An arginine on one strand of the target, a cyclophilin-like domain-containing protein from the Terrabacteria group, lies where the heavy and light chains of an antibody Fv both reach it. It offers a long stalk to pack against and a positively charged tip. What should a binder place around it, and over the neighbouring strands?

Target sequence: MKLYINDTLVPVIWEDNASTRSLMEDVSEGDMVISMSRYGGNEQVGSLRKQYRSNDKQMTTHNGDIVLYNSNNLVVFYGSNSWAYTKLGKIDLPEQEVTDLLSNEDVIITIKK

Starting Fv: VH: QVQLQESGPGLVKPSETLSLTCTVSGFSVSGDSLHWVRQAPGKGLEWLGVIFPDGYTKYNTPFTSRLTISVDTSKNQFSLKLSSVTAADTAVYYCAREYLNALDHWGQGTLVTVSS VL: EIVLTQSPDFQSVTPKEKVTITCRASQSVYYLLHWYQQKPDQSPKLLIKHATSLESGIPSRFSGSGSGTDFTLTINSLEAEDAATYYCQQNLRFRFTFGQGTKLEIK

Co-folded model of the target and the binder:
């Protein structure tokens, strides 16, 4: 799966789990577009168009982490939080580049095959 | 069953503050994003703003100086305050729930008239 | 600011006809476009989400198509109860806007 923040392709190390497999199935049928919100904190959050399978575990997230929240929200971190999430992957960029991509405006995330 | 119901005064004087409450049932006000939308008589729908589950708010640009949306989780309610109203603020006011990007449930609406 | 322009503003229609309503966005909204029906003196009702996905409980004569800037709502065999005003709505970057509405009346 390829992840774009606005129009910028970013490298992601994806987990291999039931959630990421379900995402891959949907992305194979068409691009997934998520309108994100809440820049200026620790993370951006966007609502997904359906509920996905999840296996939530208490964790502390870090810069670049990509998680599923409440089965229907994509969350991408440029800070940290401790909560129950399903890990989807991690952006493979230096922390300052992740912060620059996510902390200045609400973004659109596109996930493509 | 998801339900939303608007309540508040039907008449407000010019320059005063319009205040409405939306009471919700079948879901928690802290679980989903909640919106206010209005419709002037004979006109189209106009989005006013949203409150997210964590209390973050976002307002339509013309209203940023006059609009406040807030939540009371203990009463399972959220509210709208629109200050310095004029006749142009006369409208039916709707509360609505956002689920999976769309406004899937709406209140029945309440008419607010701004008149001397 | 994303402007949604619907066409037509008004249409007088006959039962059993196929009706199409268009919505054009001033810039791409991808598939983040939804359709609502509002009958006289009622609140809006969600019909179609994400351009093409029929909401649960909505009759199958309703369908949506398009992506990017050009979208269409279709009623394949109009029924008298479909007399209403129809709105498209986009929510890109949480800057929600509605189209101006399309009113359908029965001839």
């Amino acid at each position: 799966m390829k992840l774009y923040i606005n129009d910028t392709l970013v490298p992601v190390i994806w987990e291999d789990n039931a959630s990421t497999r379900s995402l891959m199935e949907d992305v194979s049928e068409g691009d997934m577009v998520i309108s994100m919100s809440r820049y200026g904190g620790n993370e951006q959050v966007g609502s997904l168009r359906k509920q996905y399978r999840s296996n939530d575990k208490q964790m502390t997230t870090h810069n670049g982490d990509i998680v599923l929240y409440n089965s229907n929200n994509l969350v991408v971190f440029y800070g940290s939080n401790s909560w129950a999430y399903t890990k989807l992957g991690k952006i493979d960029l230096p922390e300052q580049e992740v912060t620059d991509l996510l902390s200045n405006e609400d973004v659109i995330i596109t996930i493509k095959k | 069953q998801v339900q939303l119901q608007e309540s508040g005064p039907g008449l407000v004087k010019p320059s005063e503050t319009l205040s409405l409450t939306c009471t919700v049932s079948g879901f928690s006000v802290s679980g989903d994003s909640l919106h206010w939308v209005r419709q002037a008589p004979g006109k189209g729908l106009e989005w006013l703003g949203v409150i997210f589950p964590d209390g973050y708010t976002k307002y339509n640009t013309p209203f940023t100086s006059r609009l406040t949306i807030s939540v009371d989780t203990s009463k399972n309610q959220f509210s709208l305050k629109l200050s310095s109203v004029t006749a142009a603020d006369t409208a039916v006011y709707y509360c609505a729930r956002e689920y999976l990007n769309a406004l899937d449930h709406w209140g029945q609406g309440t008419l607010v008239t701004v008149s001397s | 600011e994303i402007v949604l322009t619907q066409s037509p503003d008004f249409q007088s229609v006959t039962p059993k006809e196929k009706v199409t309503i268009t919505c054009r966005a001033s810039q791409s909204v991808y598939y983040l476009l939804h359709w609502y029906q509002q009958k006289p003196d009622q609140s809006p009702k969600l019909l179609i989400k994400h351009a093409t996905s029929l909401e649960s409980g909505i009759p199958s004569r309703f369908s949506g198509s398009g992506s990017g800037t050009d979208f269409t709502l279709t009623i394949n065999s109009l029924e008298a109860e479909d007399a209403a005003t129809y709105y498209c709505q986009q929510n890109l970057r949480f800057r929600f806007t509605f189209g101006q509405g399309t009113k359908l009346e029965i001839k």

Nothing here was measured; every structure and outcome comes from a computational prediction. Binder residues are marked HC (heavy chain) or LC (light chain), and unmarked residues belong to the target. Numbering runs sequentially along each chain and follows no antibody scheme. Each candidate is made from the current lead, initially the starting Fv, and compared with it.

## Candidate 1

HC Phe52, in CDR-H2, grazes Ser37 and Arg38, while LC Ser53, in CDR-L2, hydrogen-bonds to our arginine, Arg49. True or false: HC Phe52→Ser with LC Ser53→Val changes binding very little.

Prediction: False; binding deteriorates, and the starting Fv stays.

HC Ser52 meets Tyr39, but LC Val53 has no lasting contact, and nearby HC Asp54 loses its salt bridge to Arg38. Either lost polar link could account for the decline.

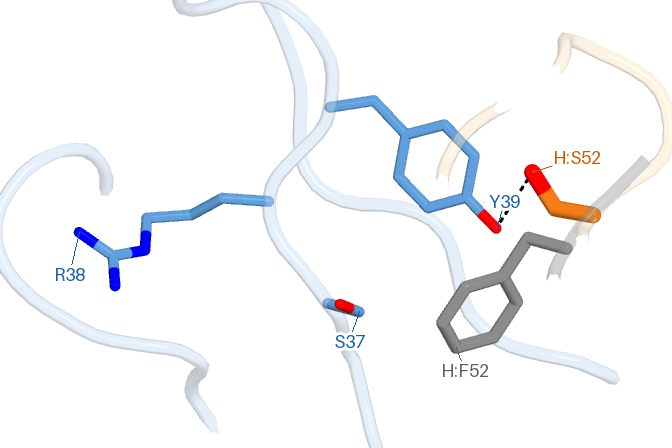
HC Phe52→Ser beside Ser37, Arg38 and Tyr39, with the old side chain gray, the new one orange and target residues blue. Here and below, any dashes link polar atoms that lie close in one sampled model; the description keeps to bonds found in a majority of the models.

## Candidate 2

HC Leu34, in CDR-H1, has no regular target contact; HC Asp54, in CDR-H2, forms that salt bridge with Arg38. Would the variant with HC Leu34→Trp and HC Asp54→Phe bind less well than the current lead?

Prediction: No, it would bind better. Both replacements are carried forward.

HC Phe54 lies against Tyr39 and Tyr69, and its backbone hydrogen-bonds to Tyr39. Elsewhere, HC Tyr56 gains Tyr39, HC Tyr99 bonds to Gln51, and the LC Leu92 backbone bonds to Ser35. Aromatic packing plausibly outweighs the salt bridge, although HC Trp34, still off the target, may help indirectly.

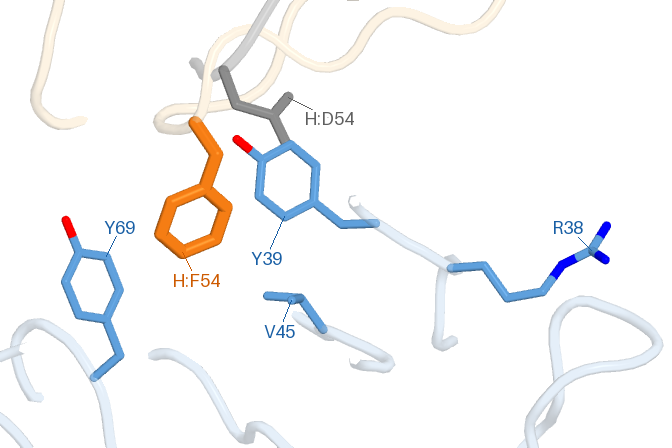
HC Asp54→Phe with target Arg38, Tyr39, Val45 and Tyr69.

## Candidate 3

HC Tyr56, in CDR-H2, rests on Arg38 and Tyr39 and bonds to the Arg38 backbone. LC Tyr30, in CDR-L1, covers Val33. Do HC Tyr56→Trp and LC Tyr30→Gly make a weaker or stronger partner?

Prediction: Much weaker, it appears.

The complex cannot be modelled reliably, so there are no new contacts to read. Glycine may uncover Val33 and loosen its loop, or the larger tryptophan may fit poorly.

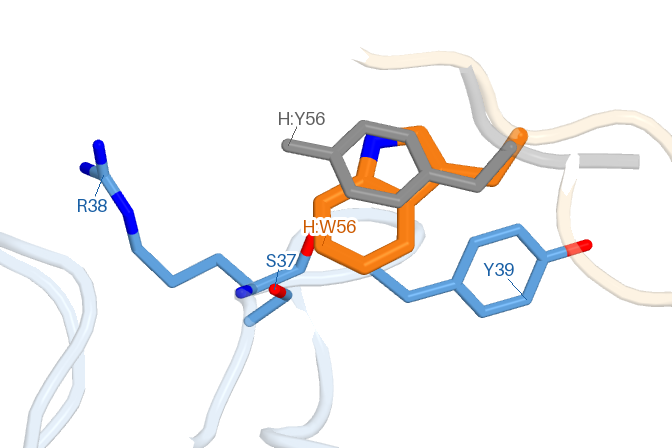
HC Tyr56→Trp, laid onto the earlier design's pose, near target Ser37, Arg38 and Tyr39.

## Candidate 4

HC Leu100, in CDR-H3, nestles against Arg49, Lys50 and Asn72; LC Asn91, in CDR-L3, skims Ser35. Is the interaction likely to be reinforced by HC Leu100→Glu and LC Asn91→Tyr?

Prediction: No, it is likely to be severely undermined.

HC Glu100 still lies along Arg49 and Lys50, but forms no salt bridge and loses Asn72. LC Tyr91 only brushes Ser35 and Ser47. Partly burying an unpaired charge may be costly, as may the tyrosine's bulk.

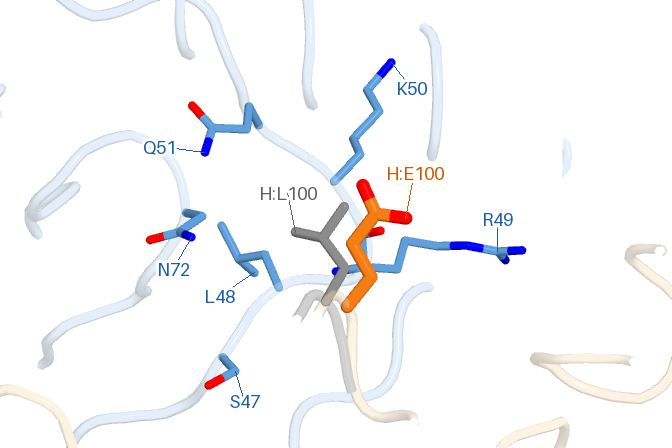
HC Leu100→Glu near target Arg49, Lys50 and Asn72.

## Candidate 5

In CDR-L1, LC Tyr31 spans Val33 and Arg49 and hydrogen-bonds to the Val33 backbone, while LC Leu32 just reaches Val33. Is this a worse binder after LC Tyr31→Ile and LC Leu32→Ile?

Prediction: Yes, it binds far worse.

LC Ile31 retains only Arg49, and LC Ile32 settles on Ser35. Hydrogen bonds from HC Asn101 to Ser47 and from LC Leu92 to Ser35 also vanish. Isoleucine lacks tyrosine's reach and hydroxyl, which probably explains part of the loss.

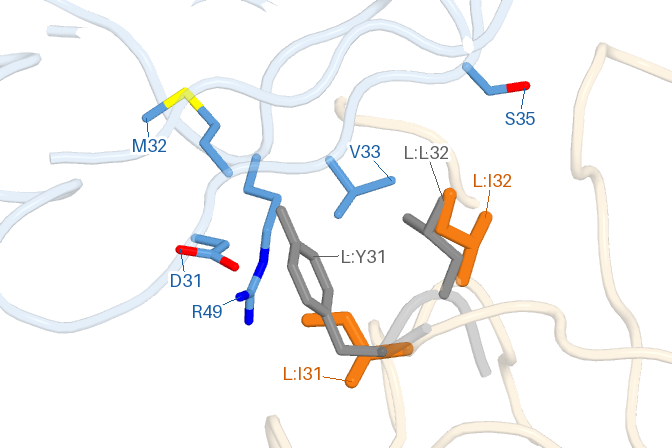
LC Tyr31→Ile and LC Leu32→Ile with target Val33, Ser35 and Arg49.

## Candidate 6

Suppose we introduce HC Tyr56→Phe, at the ring lying on Arg38 and Tyr39, and HC Leu100→Asn, beside Arg49, Lys50 and Asn72. What happens to binding?

Prediction: Binding decreases.

HC Phe56 contacts Ser37 and Tyr39 but makes no bond to the Arg38 backbone. HC Asn100 stays on Arg49 and Lys50 and hydrogen-bonds to Asn72. That new bond apparently cannot repay the combined loss of a hydroxyl and a nonpolar side chain.

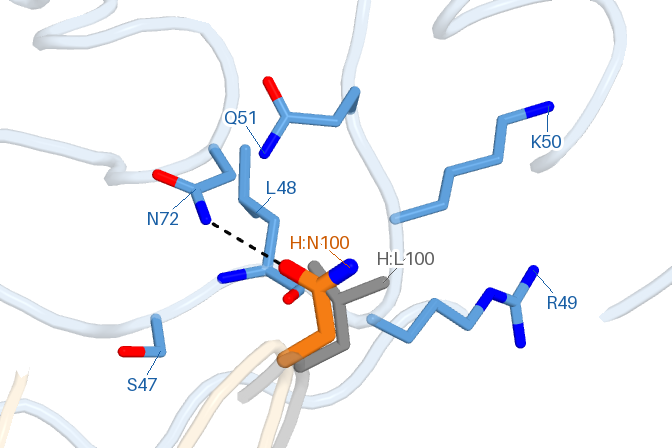
HC Leu100→Asn beside target Arg49, Lys50 and Asn72.

## Candidate 7

LC His50, in CDR-L2, leans on Arg49. LC Arg93, in CDR-L3, lies over Ile108 and hydrogen-bonds to Asn6 and the Asp106 backbone. True or false: LC His50→Trp with LC Arg93→Asn leaves binding nearly unchanged.

Prediction: False; binding deteriorates.

LC Trp50 keeps the Arg49 contact, whereas LC Asn93 makes only a backbone bond to Ser35. Asparagine seems too short to reach arginine's partners, though the tryptophan may share the blame.

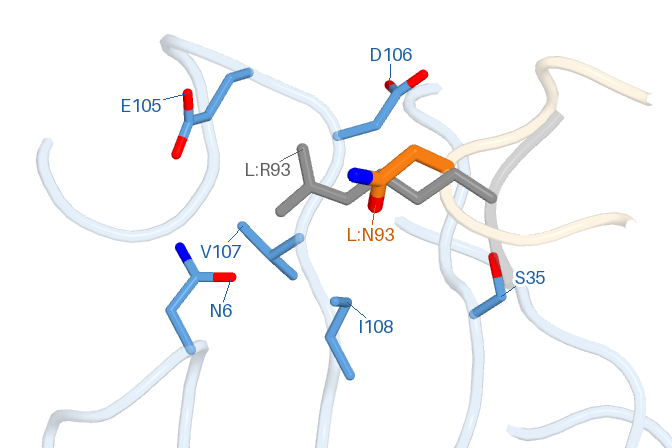
LC Arg93→Asn with target Asn6, Ser35, Asp106 and Ile108.

## Candidate 8

HC Gly31, in CDR-H1, has a marginal contact with Asn70, and HC Phe54 sits against Tyr39 and Tyr69. Would the variant with HC Gly31→Ala and HC Phe54→Ala bind less well?

Prediction: Yes, much less well.

HC Ala31 remains at the fringe of Asn70. HC Ala54 keeps both its packing and its backbone bond with Tyr39, but loses Tyr69. This suggests that covering both tyrosines matters, although replacing glycine could also strain CDR-H1.

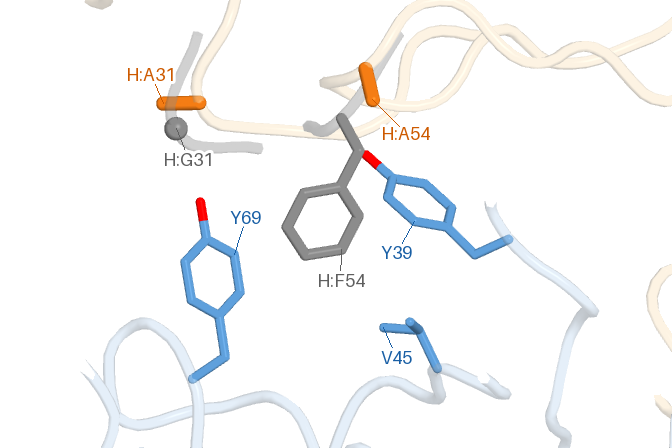
HC Phe54→Ala and HC Gly31→Ala, shown with target Tyr39, Val45 and Tyr69.

## Candidate 9

HC Leu100 and LC Tyr31 both touch Arg49; the former also meets Lys50 and Asn72, the latter Val33. Is the Fv a weaker or stronger partner with HC Leu100→Asn and LC Tyr31→Arg?

Prediction: Far weaker, it appears.

No trustworthy binding arrangement emerges. Since HC Asn100 allows one in candidate 6, suspicion falls on LC Arg31, which would remove a ring and bring positive charge close to Arg49.

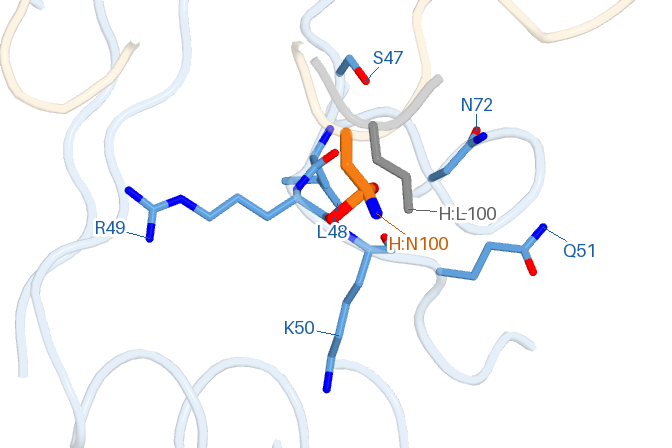
HC Leu100→Asn with the target stretch from Ser47 to Gln51, and Asn72.

## Candidate 10

Return to HC Gly31, at the edge of Asn70, and HC Phe54, on Tyr39 and Tyr69. Are HC Gly31→Asp and HC Phe54→Ile likely to reinforce the interaction?

Prediction: No, they are likely to undermine it greatly.

HC Asp31 hardly engages Asn70, and HC Ile54 holds Tyr39 but misses Tyr69, as alanine does. Hydrophobicity without reach looks insufficient. However, both candidates also replace HC Gly31, so the causes remain entangled.

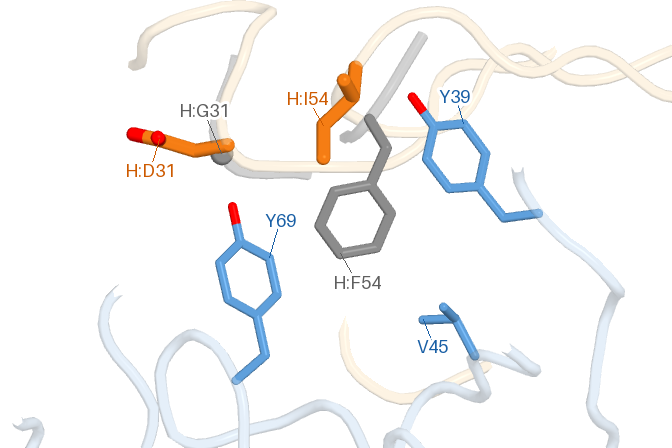
HC Phe54→Ile and HC Gly31→Asp, shown with target Tyr39, Val45 and Tyr69.

## Candidate 11

LC Tyr31 and LC His50 each set a ring against Arg49, and the tyrosine also holds Val33. Does the Fv bind worse after LC Tyr31→Met and LC His50→Gln?

Prediction: Yes, far worse.

Its placement on the target is too uncertain for contacts to explain why. Flexible chains may substitute poorly for flat rings beside arginine, and methionine has no hydroxyl to offer the Val33 backbone.

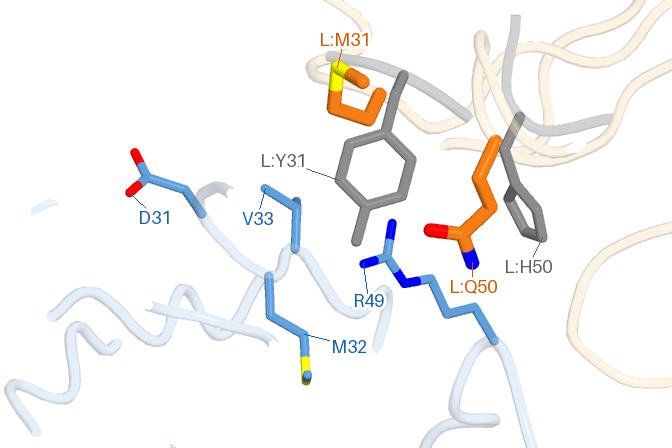
LC Tyr31→Met and LC His50→Gln near target Val33 and Arg49.

## Candidate 12

HC Tyr99, in CDR-H3, hydrogen-bonds to Gln51, and LC Tyr30 rests on Val33. If we introduce HC Tyr99→Thr and LC Tyr30→Val, what happens to binding?

Prediction: Binding decreases sharply.

HC Thr99 finds no stable partner, while LC Val30 still touches Val33. Threonine's hydroxyl probably sits too near its own backbone to reach Gln51, and valine may cover less surface than tyrosine.

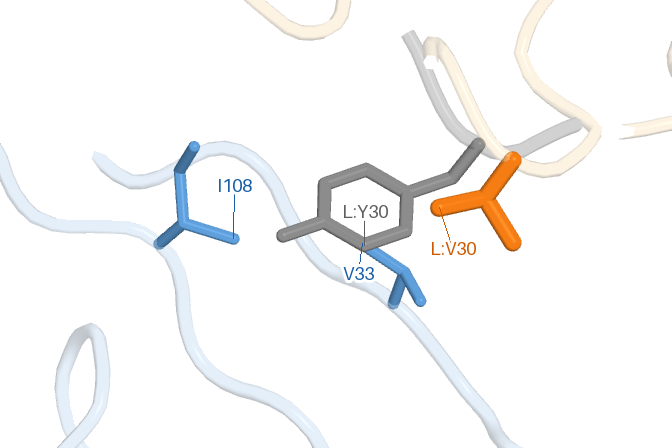
LC Tyr30→Val with target Val33 and Ile108.

## Candidate 13

In CDR-L3, LC Leu92 and LC Arg93 share Ile108. The leucine's backbone bonds to Ser35, and the arginine bonds to Asn6 and Asp106. True or false: LC Leu92→Lys with LC Arg93→Tyr makes little difference.

Prediction: False; binding deteriorates.

Both new residues keep Ile108, and LC Tyr93 lies against Asp106 and Val107, its backbone bonding to Ser35. The added packing apparently fails to offset arginine's lost hydrogen bonds, or lysine suits the nonpolar Ile108 less well.

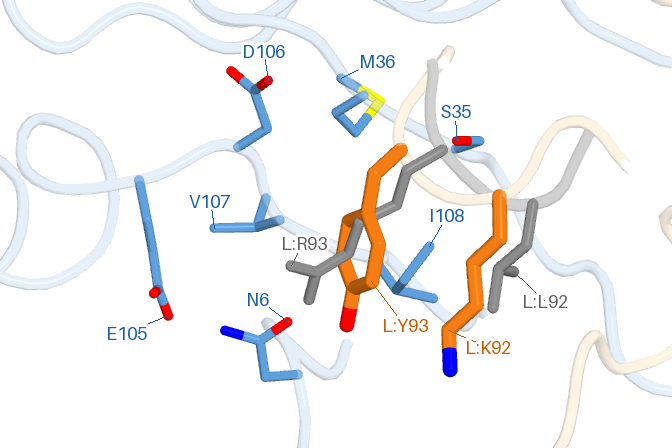
LC Arg93→Tyr and LC Leu92→Lys near target Asn6, Ser35, Asp106, Val107 and Ile108.

## Candidate 14

HC Phe54 covers Tyr39 and Tyr69, next to HC Tyr56 on Arg38 and Tyr39. Would the variant with HC Phe54→Met and HC Tyr56→Trp bind less well than the current lead?

Prediction: Yes, less well.

HC Met54 keeps both tyrosines and adds Val45. HC Trp56 leaves Arg38, bonds to Ser37 and touches Tyr39 and Val45. These contacts do not readily explain the decline, though retaining Tyr69 may make it milder than in candidates 8 and 10. HC Trp56 can evidently be accommodated, which points toward LC Gly30 as the larger problem in candidate 3.

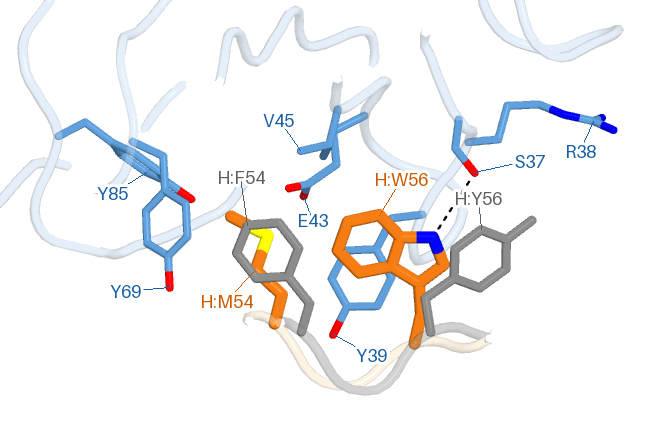
HC Phe54→Met and HC Tyr56→Trp with target Ser37, Arg38, Tyr39, Val45 and Tyr69.

## Candidate 15

HC Pro53, in CDR-H2, has no consistent target contact, and in the current lead LC Ser53 only grazes Arg49. Do HC Pro53→Met and LC Ser53→Glu give a weaker or stronger partner?

Prediction: Stronger, it appears. Both replacements are kept.

HC Met53 reaches Tyr69 and Asn73, and LC Glu53 forms a salt bridge with Arg49. Either or both may supply the gain. The hydrogen bonds from HC Asn101 to Ser47 and from LC Leu92 to Ser35 disappear, so neither seems essential.

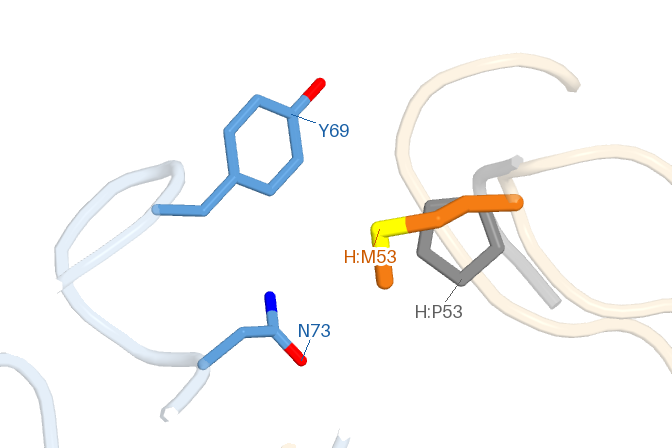
HC Pro53→Met beside target Tyr69 and Asn73.

## What does this target want?

Candidate 15 is the best design overall, predicted to bind far better than the starting Fv. It carries HC Leu34→Trp, HC Pro53→Met, HC Asp54→Phe and LC Ser53→Glu.

Final Fv: VH: QVQLQESGPGLVKPSETLSLTCTVSGFSVSGDSWHWVRQAPGKGLEWLGVIFMFGYTKYNTPFTSRLTISVDTSKNQFSLKLSSVTAADTAVYYCAREYLNALDHWGQGTLVTVSS VL: EIVLTQSPDFQSVTPKEKVTITCRASQSVYYLLHWYQQKPDQSPKLLIKHATELESGIPSRFSGSGSGTDFTLTINSLEAEDAATYYCQQNLRFRFTFGQGTKLEIK

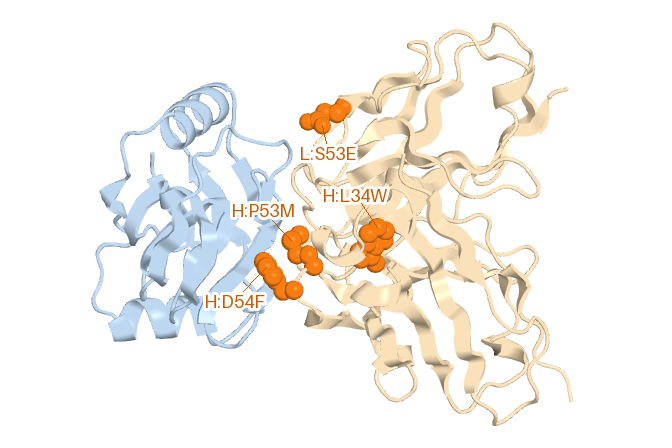
The whole final complex, with the target pale blue, the binder pale orange and side chains that differ from the start as orange spheres.

Because the replacements come in pairs, preferences at single positions are inferences. Over Tyr39, Val45 and Tyr69, the predictions favor broad nonpolar coverage from CDR-H2: a long side chain such as HC Met53, followed by the rings of HC Phe54 and HC Tyr56.

Around Arg49, they favor packing from HC Leu100, LC Tyr31 and LC His50, with the negative charge supplied by LC Glu53. Tyrosines appear to suit the flanks, where LC Tyr30 and LC Tyr31 hold Val33 and HC Tyr99 reaches Gln51.

Near the target's C-terminus, the favored design sets positive charges against acids, pairing LC Arg93 with Glu105 and HC Lys58 with Asp106. LC Arg93 also bonds to Asn6, LC Leu92 covers Ile108, and LC Phe94 lies along Ser35 to Ser37. HC Lys58 and LC Phe94 are never varied, so their case rests on contacts alone.

The predictions argue against shrinking the contacting rings, shortening LC Arg93, or making HC Leu100 polar, and possibly against replacing HC Gly31. They also caution against placing an acid merely because a basic residue is nearby: the glutamate in the favored design is the one that forms a salt bridge without displacing useful packing.